The target is a bacterial NIPSNAP domain-containing protein, possibly just one domain of it.

Target sequence: MITYIELWKAKSTWNDLSKEERENYTNGLGPAIQKLLDNGVQIISWGANDTATVKKVGYDYFAVWSFPSEDAAREFEKMVESVGWHNYFDQVNASGMTTSPQEVIGQMIQAEALAV

Starting nanobody, numbered sequentially along the chain: QVQLVESGGGSVQAGGSLRLSCAASGNIRSFALMGWFRQGPGKEREGVASIMISLSLTYYTDSVKGRFTISQDNAKNTIYLQMNSLKPEDTAMYFCAGTREWFSPQLDPGLYDYWGRGTQVTVSS

Modelled complex:
Amino acid sequence: MITYIELWKAKSTWNDLSKEERENYTNGLGPAIQKLLDNGVQIISWGANDTATVKKVGYDYFAVWSFPSEDAAREFEKMVESVGWHNYFDQVNASGMTTSPQEVIGQMIQAEALAV
Amino acid sequence: QVQLVESGGGSVQAGGSLRLSCAASGNIRSFALMGWFRQGPGKEREGVASIMISLSLTYYTDSVKGRFTISQDNAKNTIYLQMNSLKPEDTAMYFCAGTREWFSPQLDPGLYDYWGRGTQVTVSS
């Protein structure tokens, strides 16, 4: 299982669209997302980043996904590119194998170099 | 307050079809999820199908997959349940429901805030 975090912020290309154009774009995302859900991808959480958050990231929205494999995550990334998402949004991602707090703390204690 | 009104229930023979409608008195885009739930005699209410209104993402209980289809018509502020290949065990009171917050599991009736009065579906063997 892969945990995948997206953080994004609208570009001027998005803000300059009409409300109707933005609605049409977002309505077009549904079939692609449904295909992901049918293949075992899960929506964990989507939200807007709180402006009061300490050490706030410079992005406005977050999404958290669970993918059944690395291949599913790579296919998701291709889909995001293919729908023109990055023409409208600046985005950063974080992702990796879902493990446990105990495993993560153990790795931090060991101070092992992360794979490049 | 948004009101939900179901219609399209009735009696059919096993193998038959029915289409349920749920008309909302307000804009269904104000809901995160809408869905169909059912309650058979002496049973607890159970989730059948739900739809995430913003993206039309659908969720089904296993026993109805491939037989039932949930859909929405935003212009009519209505969701539908197309029920094909009906079985006697599908006999129940069917309820439309909605909630303004997205959550998981999407078929948990305890997480829905707005409810219709229900429409009866009876499937004869």
């Amino acid at each position: 299982m892969i945990t995948y975090i997206e953080l994004w912020k609208a570009k001027s290309t998005w803000n300059d669209l009409s409300k109707e154009e933005r609605e049409n774009y977002t309505n077009g995302l549904g079939p692609a997302i449904q295909k992901l859900l049918d293949n075992g991808v899960q929506i964990i959480s989507w939200g807007a980043n709180d402006t009061a958050t300490v050490k706030k990231v410079g992005y406005d929205y977050f999404a958290v996904w669970s993918f059944p494999s690395e291949d599913a995550a790579r296919e998701f990334e291709k889909m995001v590119e293919s729908v023109g998402w990055h023409n409208y949004f600046d985005q950063v991602n974080a992702s990796g194998m879902t493990t446990s707090p105990q495993e993560v703390i153990g790795q931090m204690i060991q101070a092992e170099a992360l794979a490049v | 307050q948004v009101q939900l009104v179901e219609s399209g229930g009735g009696s059919v023979q096993a193998g038959g079809s029915l289409r349920l409608s749920c008309a909302a008195s307000g804009n269904i885009r104000s809901f995160a999820l809408m869905g169909w739930f059912r309650q058979g005699p002496g049973k607890e209410r159970e989730g059948v199908a739900s739809i995430m209104i913003s993206l039309s993402l659908t969720y089904y209980t296993d026993s109805v997959k491939g037989r039932f289809t949930i859909s929405q018509d935003n212009a009519k502020n209505t969701i539908y349940l197309q029920m094909n290949s009906l079985k006697p065990e599908d006999t129940a009171m069917y309820f439309c429901a909605g909630t303004r917050e997205w959550f998981s599991p999407q078929l948990d009736p305890g997480l829905y805030d707005y409810w219709g009065r229900g429409t009866q579906v009876t499937v004869s063997s």

All structures and effects on binding described here are computed predictions, not measurements.

The first step is Y59W, in the nanobody's CDR2 loop, where Tyr59 rests against Leu37 on a helical part of the target. This substitution is predicted to help binding. Trp59 leans on the same leucine, and its broader indole ring probably covers that nonpolar side chain more fully. The variant becomes the parent sequence, the best design so far and the one on which the next step builds.

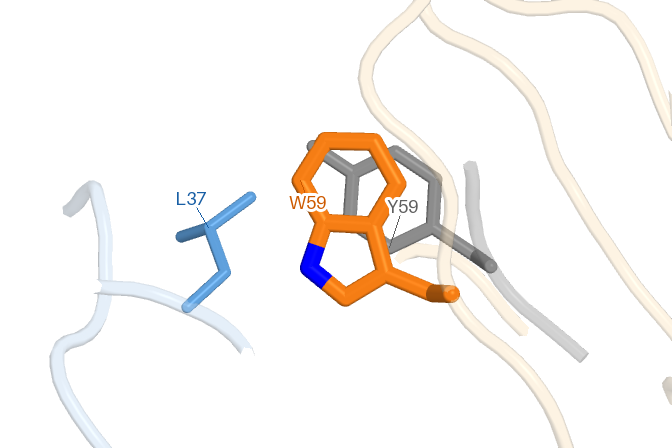
Y59W beside target Leu37, with the old side chain in gray, the new one in orange and target residues in blue. Dashes in these pictures mark polar contacts in a single prediction; only those that persist from model to model count as bonds in the text.

The next step, Q106W, lies in CDR3, where Gln106 only grazes Ile43 on a strand of the target. The computed consequence is that binding worsens, so Gln106 stays. Trp106 does settle against Ile43, a reasonable pairing of hydrophobic side chains, and the contacts do not explain the loss. An added contact need not make a better design.

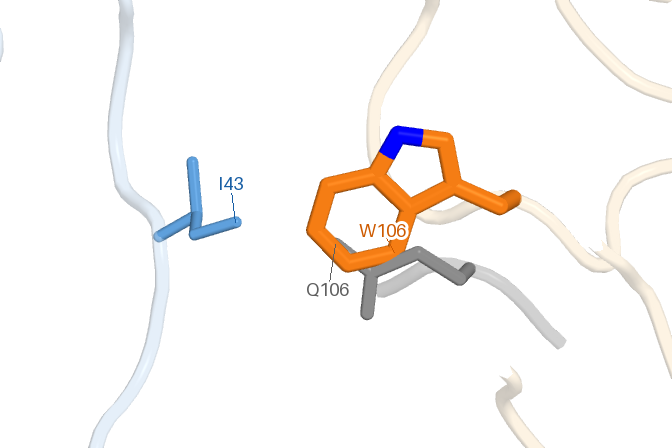
Q106W shown with target Ile43.

Back in CDR2, T58R replaces a threonine that forms both a backbone hydrogen bond and a further hydrogen bond with the target's helical Gln34. The T58R variant is expected to bind better and is carried forward. Arg58 keeps the backbone bond and trades the other for close packing against Gln34. Although arginine is charged at its tip, its long stem can lie along a neighboring side chain, which may be worth more here than threonine's extra bond.

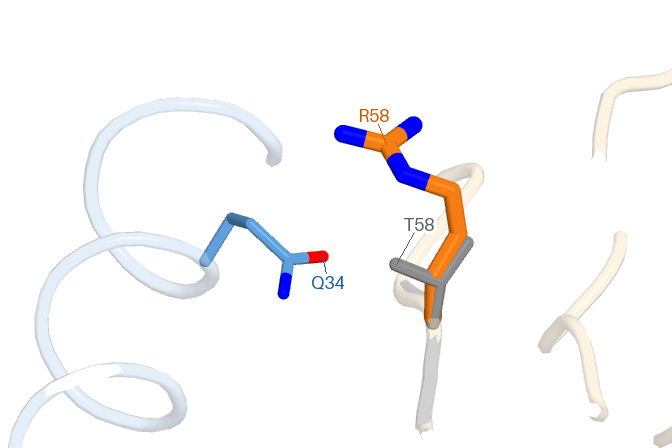
T58R shown with target Gln34.

L57V shortens the neighboring CDR2 residue, Leu57, which nestles among Gly30, Ile33, Gln34 and Leu37 on the target's helical surface. Against the parent sequence, predicted affinity is lower, and leucine is retained. Val57 still meets Gly30, Ile33 and Leu37 but no longer packs against Gln34. Glycine has no side chain, so Gly30 should leave a hollow among its larger neighbors. Valine, a carbon shorter than leucine and branched closer to the backbone, probably fills that space less well.

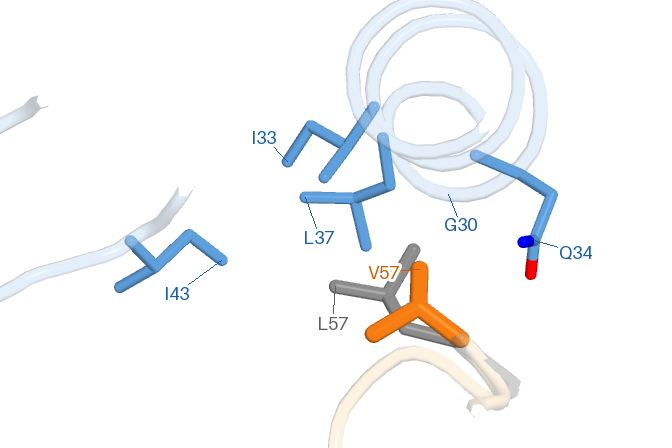
L57V among target Gly30, Ile33, Gln34, Leu37 and Ile43.

Consider the same exchange at another CDR2 position, L55V, where the nanobody's Leu55 lies against the target's Trp46. It is predicted to hurt binding severely and is discarded. The variant cannot be placed on the target with confidence, so there are no new contacts to inspect. Valine may lack the reach of leucine, or its branching may disturb the shape of the loop.

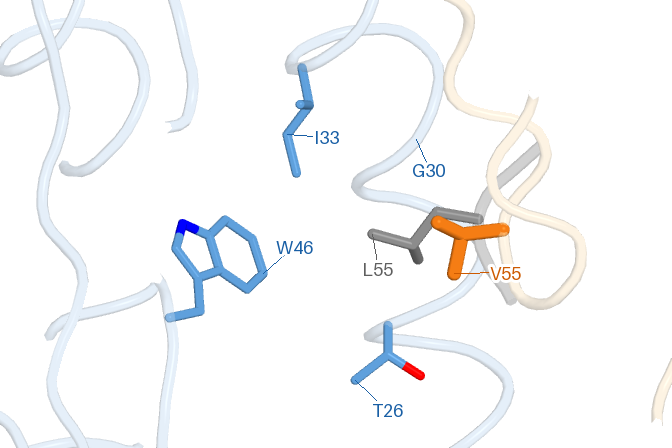
L55V with target Thr26, Gly30, Ile33 and Trp46.

The following step combines L57D and R58G. In the parent sequence, Leu57 occupies the patch around target Gly30 and Ile33, while Arg58 lies along Gln34 and holds it through a backbone hydrogen bond. For this pair, modelled binding worsens sharply, and neither substitution is kept. No reliable bound arrangement emerges. Aspartate would put a charge on a largely nonpolar surface, and glycine would remove the arginine's packing and loosen the loop. Either could be responsible, and this step cannot separate them.

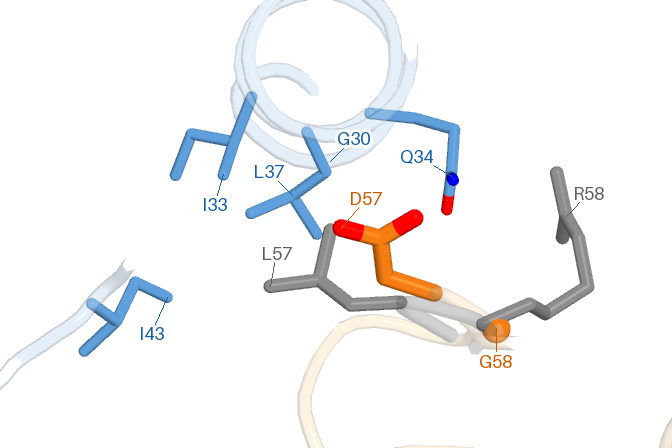
L57D and R58G, overlaid on the earlier design's pose, with target Gly30, Ile33, Gln34, Leu37 and Ile43.

L55F and L57V together alter the CDR2 leucine that touches target Trp46 and the one that spans the surface from Gly30 to Leu37. The double variant is expected to bind far worse and is dropped. Phe55 reaches Thr26, Leu29 and Ile33 as well as Trp46, while Val57 now rests only on Ile33 and Gln34. L57V alone already carries a predicted penalty, and the larger one here suggests that phenylalanine adds to it in this setting. The bulky ring may gain its contacts by shifting the loop and drawing residue 57 away from Gly30 and Leu37.

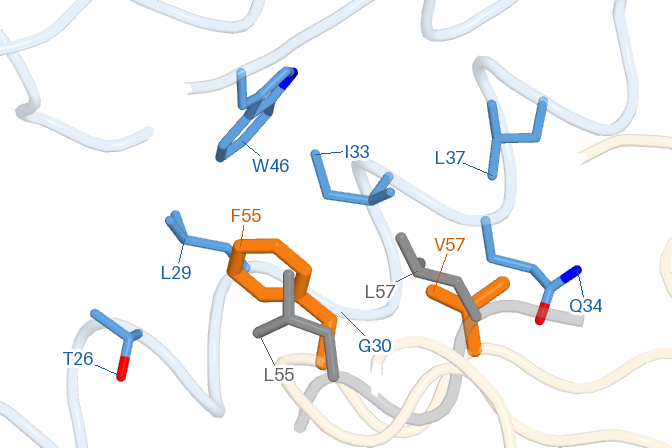
L55F and L57V with target Thr26, Leu29, Gly30, Ile33, Gln34, Leu37 and Trp46.

S54R and S56N replace two CDR2 serines at the margin of the interface, Ser54 brushing target Asn27 and Ser56 brushing Gln34. Relative to the parent sequence, computed affinity is higher, and both substitutions are carried forward. Arg54 forms a hydrogen bond with the helical Asn27, whereas Asn56 remains in only faint contact with Gln34. The nanobody's Leu55, meanwhile, loses its packing against Trp46. A long hydrogen-bond donor reaching an amide that serine hardly touches is a plausible source of the gain, but neither substitution is tested alone, so the credit belongs to the pair.

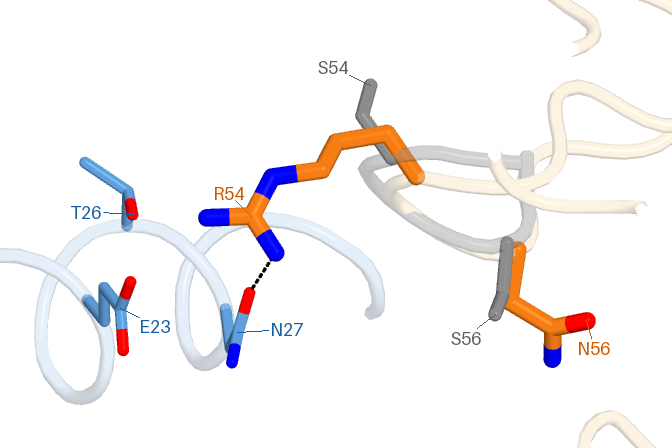
S54R and S56N with target Glu23, Thr26 and Asn27.

Now take L57N, at the leucine that still sits among target Gly30, Ile33, Gln34 and Leu37. It is predicted to hurt binding greatly, and the parent sequence stands. The model finds no dependable placement for this variant. Asparagine resembles leucine in size and branching, but its amide needs hydrogen-bond partners that Ile33 and Leu37 cannot offer with their side chains. A similar outline is apparently insufficient without nonpolar chemistry.

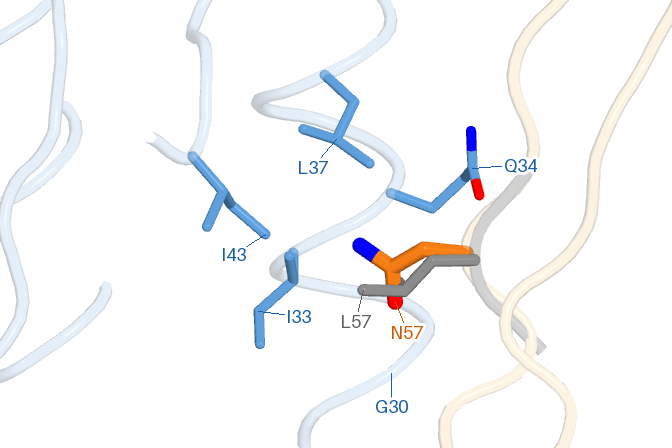
L57N, overlaid on the earlier design's pose, with target Gly30, Ile33, Gln34, Leu37 and Ile43.

L57R puts a long, positively charged side chain in place of the same leucine, against the target's Ile33 and Leu37. In the prediction, binding worsens drastically, and the substitution is rejected. Again the complex has no trustworthy geometry. Arginine is accommodated at nanobody positions 54 and 58, next to polar target residues, but here it would probably crowd the site and bury a charge.

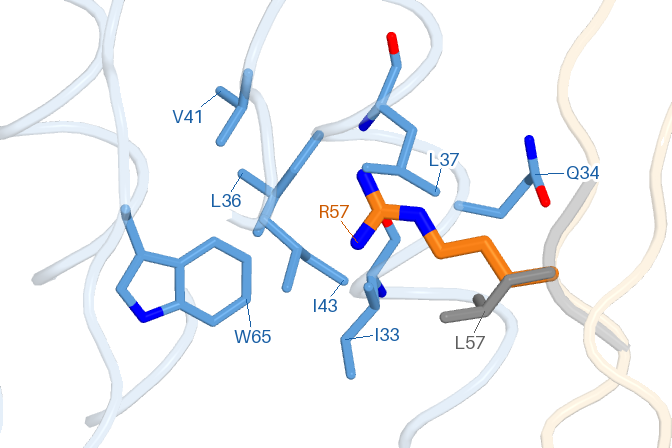
L57R, overlaid on the earlier design's pose, with target Ile33, Gln34, Leu36, Leu37, Val41, Ile43 and Trp65.

The next step pairs L55S with L57I. In the current parent sequence, Leu55 only skims target Thr26, Asn27, Gly30 and Ile33, while Leu57 remains firmly seated beside it. This variant is expected to bind much worse and is set aside. It yields no convincing pose. Serine removes most of the nonpolar bulk at position 55, which might support the loop even where target contact is light. Isoleucine preserves the size of residue 57 but branches near the backbone, as valine does. The share of each in the loss is unknown.

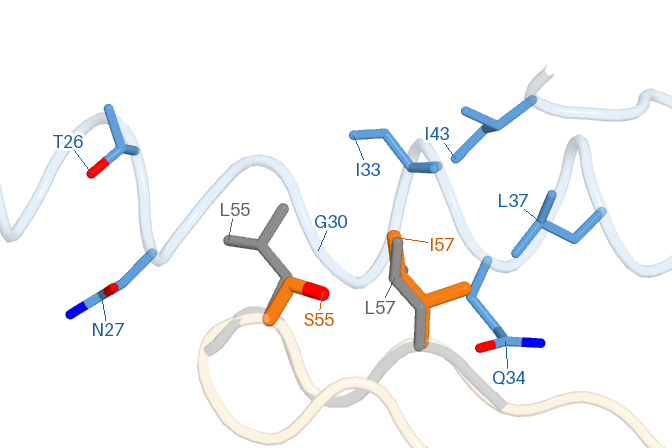
L55S and L57I, overlaid on the earlier design's pose, with target Thr26, Asn27, Gly30, Ile33, Gln34, Leu37 and Ile43.

L57T introduces a small side chain with a hydroxyl group where Leu57 covers target Gly30 and its helical neighbors. Compared with the parent sequence, predicted affinity is far lower, so leucine stays. The variant's position on the target is left unresolved. Threonine has roughly the shape of valine but is more polar, so it probably combines an incomplete fit with an unsatisfied hydroxyl. That would agree with valine's milder penalty, although valine was tested in an earlier parent sequence.

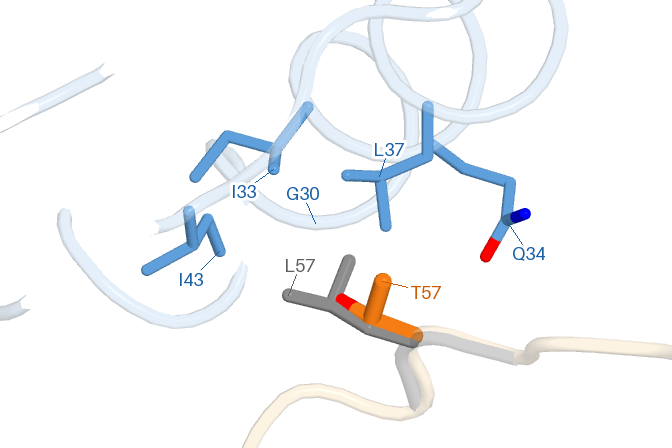
L57T, overlaid on the earlier design's pose, with target Gly30, Ile33, Gln34, Leu37 and Ile43.

Consider next L57F together with S104I. The first enlarges the CDR2 leucine lodged against target Ile33 and Leu37, and the second replaces a CDR3 serine that lightly touches the strand residues Ile43 and Ile44. The combination is predicted to hurt binding badly and is not adopted. No credible docked structure results. Both new side chains are hydrophobic, like the surfaces they face, so excess bulk is a possible cause, but the effect cannot be assigned to either one.

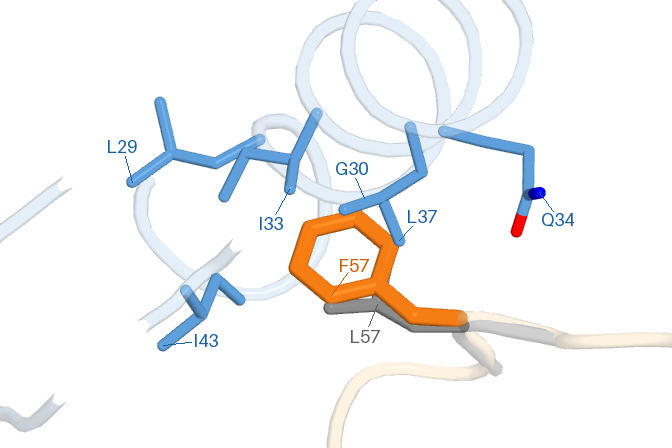
L57F, overlaid on the earlier design's pose, with target Leu29, Gly30, Ile33, Gln34, Leu37 and Ile43.

R58T restores the original threonine in place of Arg58, which lies along target Gln34 and shares a backbone hydrogen bond with it. With this reversion, computed binding worsens, and arginine is retained. Thr58 keeps the backbone bond and regains its additional hydrogen bond to Gln34, but the packing is gone, as is the bond between the nanobody's Arg54 and target Asn27. The preference for arginine therefore holds in two sequence backgrounds, and residue 58 may influence how the rest of the loop sits.

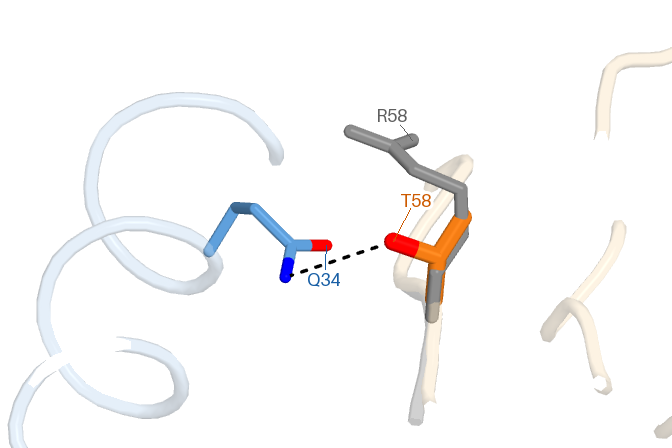
R58T shown with target Gln34.

R58N exchanges the same arginine, with its packing and backbone bond to target Gln34, for a short amide. The R58N variant is expected to bind worse and is dropped. Asn58 preserves only the backbone bond, and although the nanobody's Leu55 recovers its contact with Trp46, this does not make up the difference. Threonine, asparagine and arginine all support the backbone bond, so arginine's advantage probably comes from a side chain long enough to lie against Gln34.

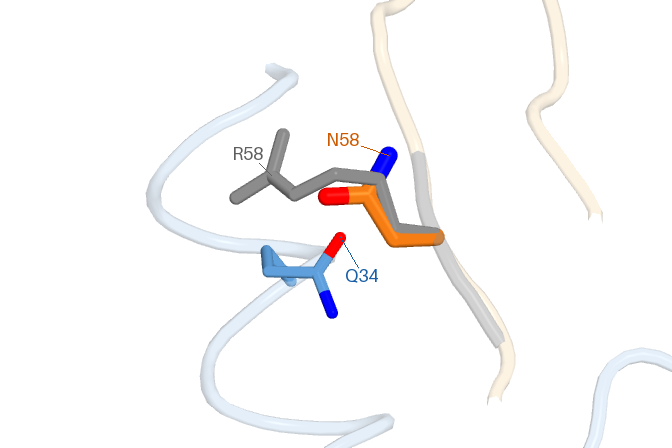
R58N shown with target Gln34.

S104G removes the side chain of the CDR3 serine that grazes target Ile43 and Ile44. Predicted affinity is similar to that of the parent sequence, which remains unchanged. Gly104 makes no persistent contact with the target, suggesting that the serine's light touch contributes little.

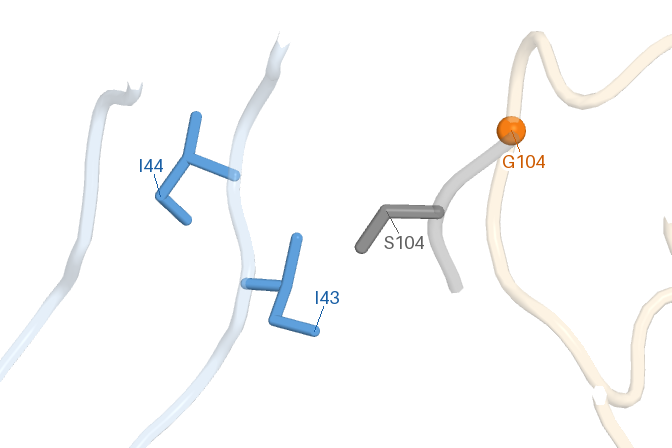
S104G shown with target Ile43 and Ile44.

The best design overall carries S54R, S56N, T58R and Y59W, all in CDR2. It is predicted to bind far better than the starting nanobody, and its interface is modelled with moderate confidence.

Final sequence: QVQLVESGGGSVQAGGSLRLSCAASGNIRSFALMGWFRQGPGKEREGVASIMIRLNLRWYTDSVKGRFTISQDNAKNTIYLQMNSLKPEDTAMYFCAGTREWFSPQLDPGLYDYWGRGTQVTVSS

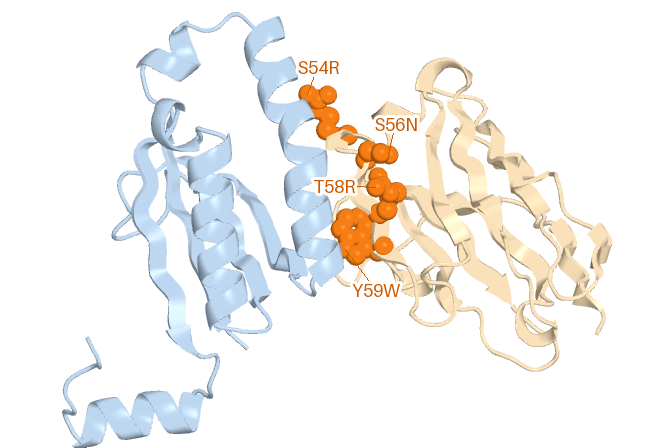
The whole final complex, with the target in pale blue, the nanobody in pale orange and the side chains that differ from the start as orange spheres.

For this target, the predictions favor a CDR2 loop that sets a closely fitting nonpolar side chain on the helical surface, with long or aromatic residues around it. The nanobody's Leu57 is central, filling the patch formed by target Gly30, Ile33, Gln34 and Leu37. Position 58 favors arginine, which adds packing to the backbone hydrogen bond with Gln34, and position 59 favors tryptophan over tyrosine against Leu37. Arg54, which hydrogen-bonds to target Asn27, is favored in combination with Asn56. In CDR3, Trp102 rests on target Ile43 in both the starting and final designs, though its importance is never tested.

The predictions argue against shorter, polar or charged residues at nanobody position 57, and its larger or differently branched hydrophobic replacements, tried only in pairs, offer no encouragement. They also favor leaving Leu55 alone despite its light final contact, since every variant that changes it fares much worse. Short side chains at position 58 and tryptophan at 106 are disfavored, while position 104 tolerates glycine without benefit. Throughout, a good fit at the helical patch appears to matter more than additional contacts elsewhere.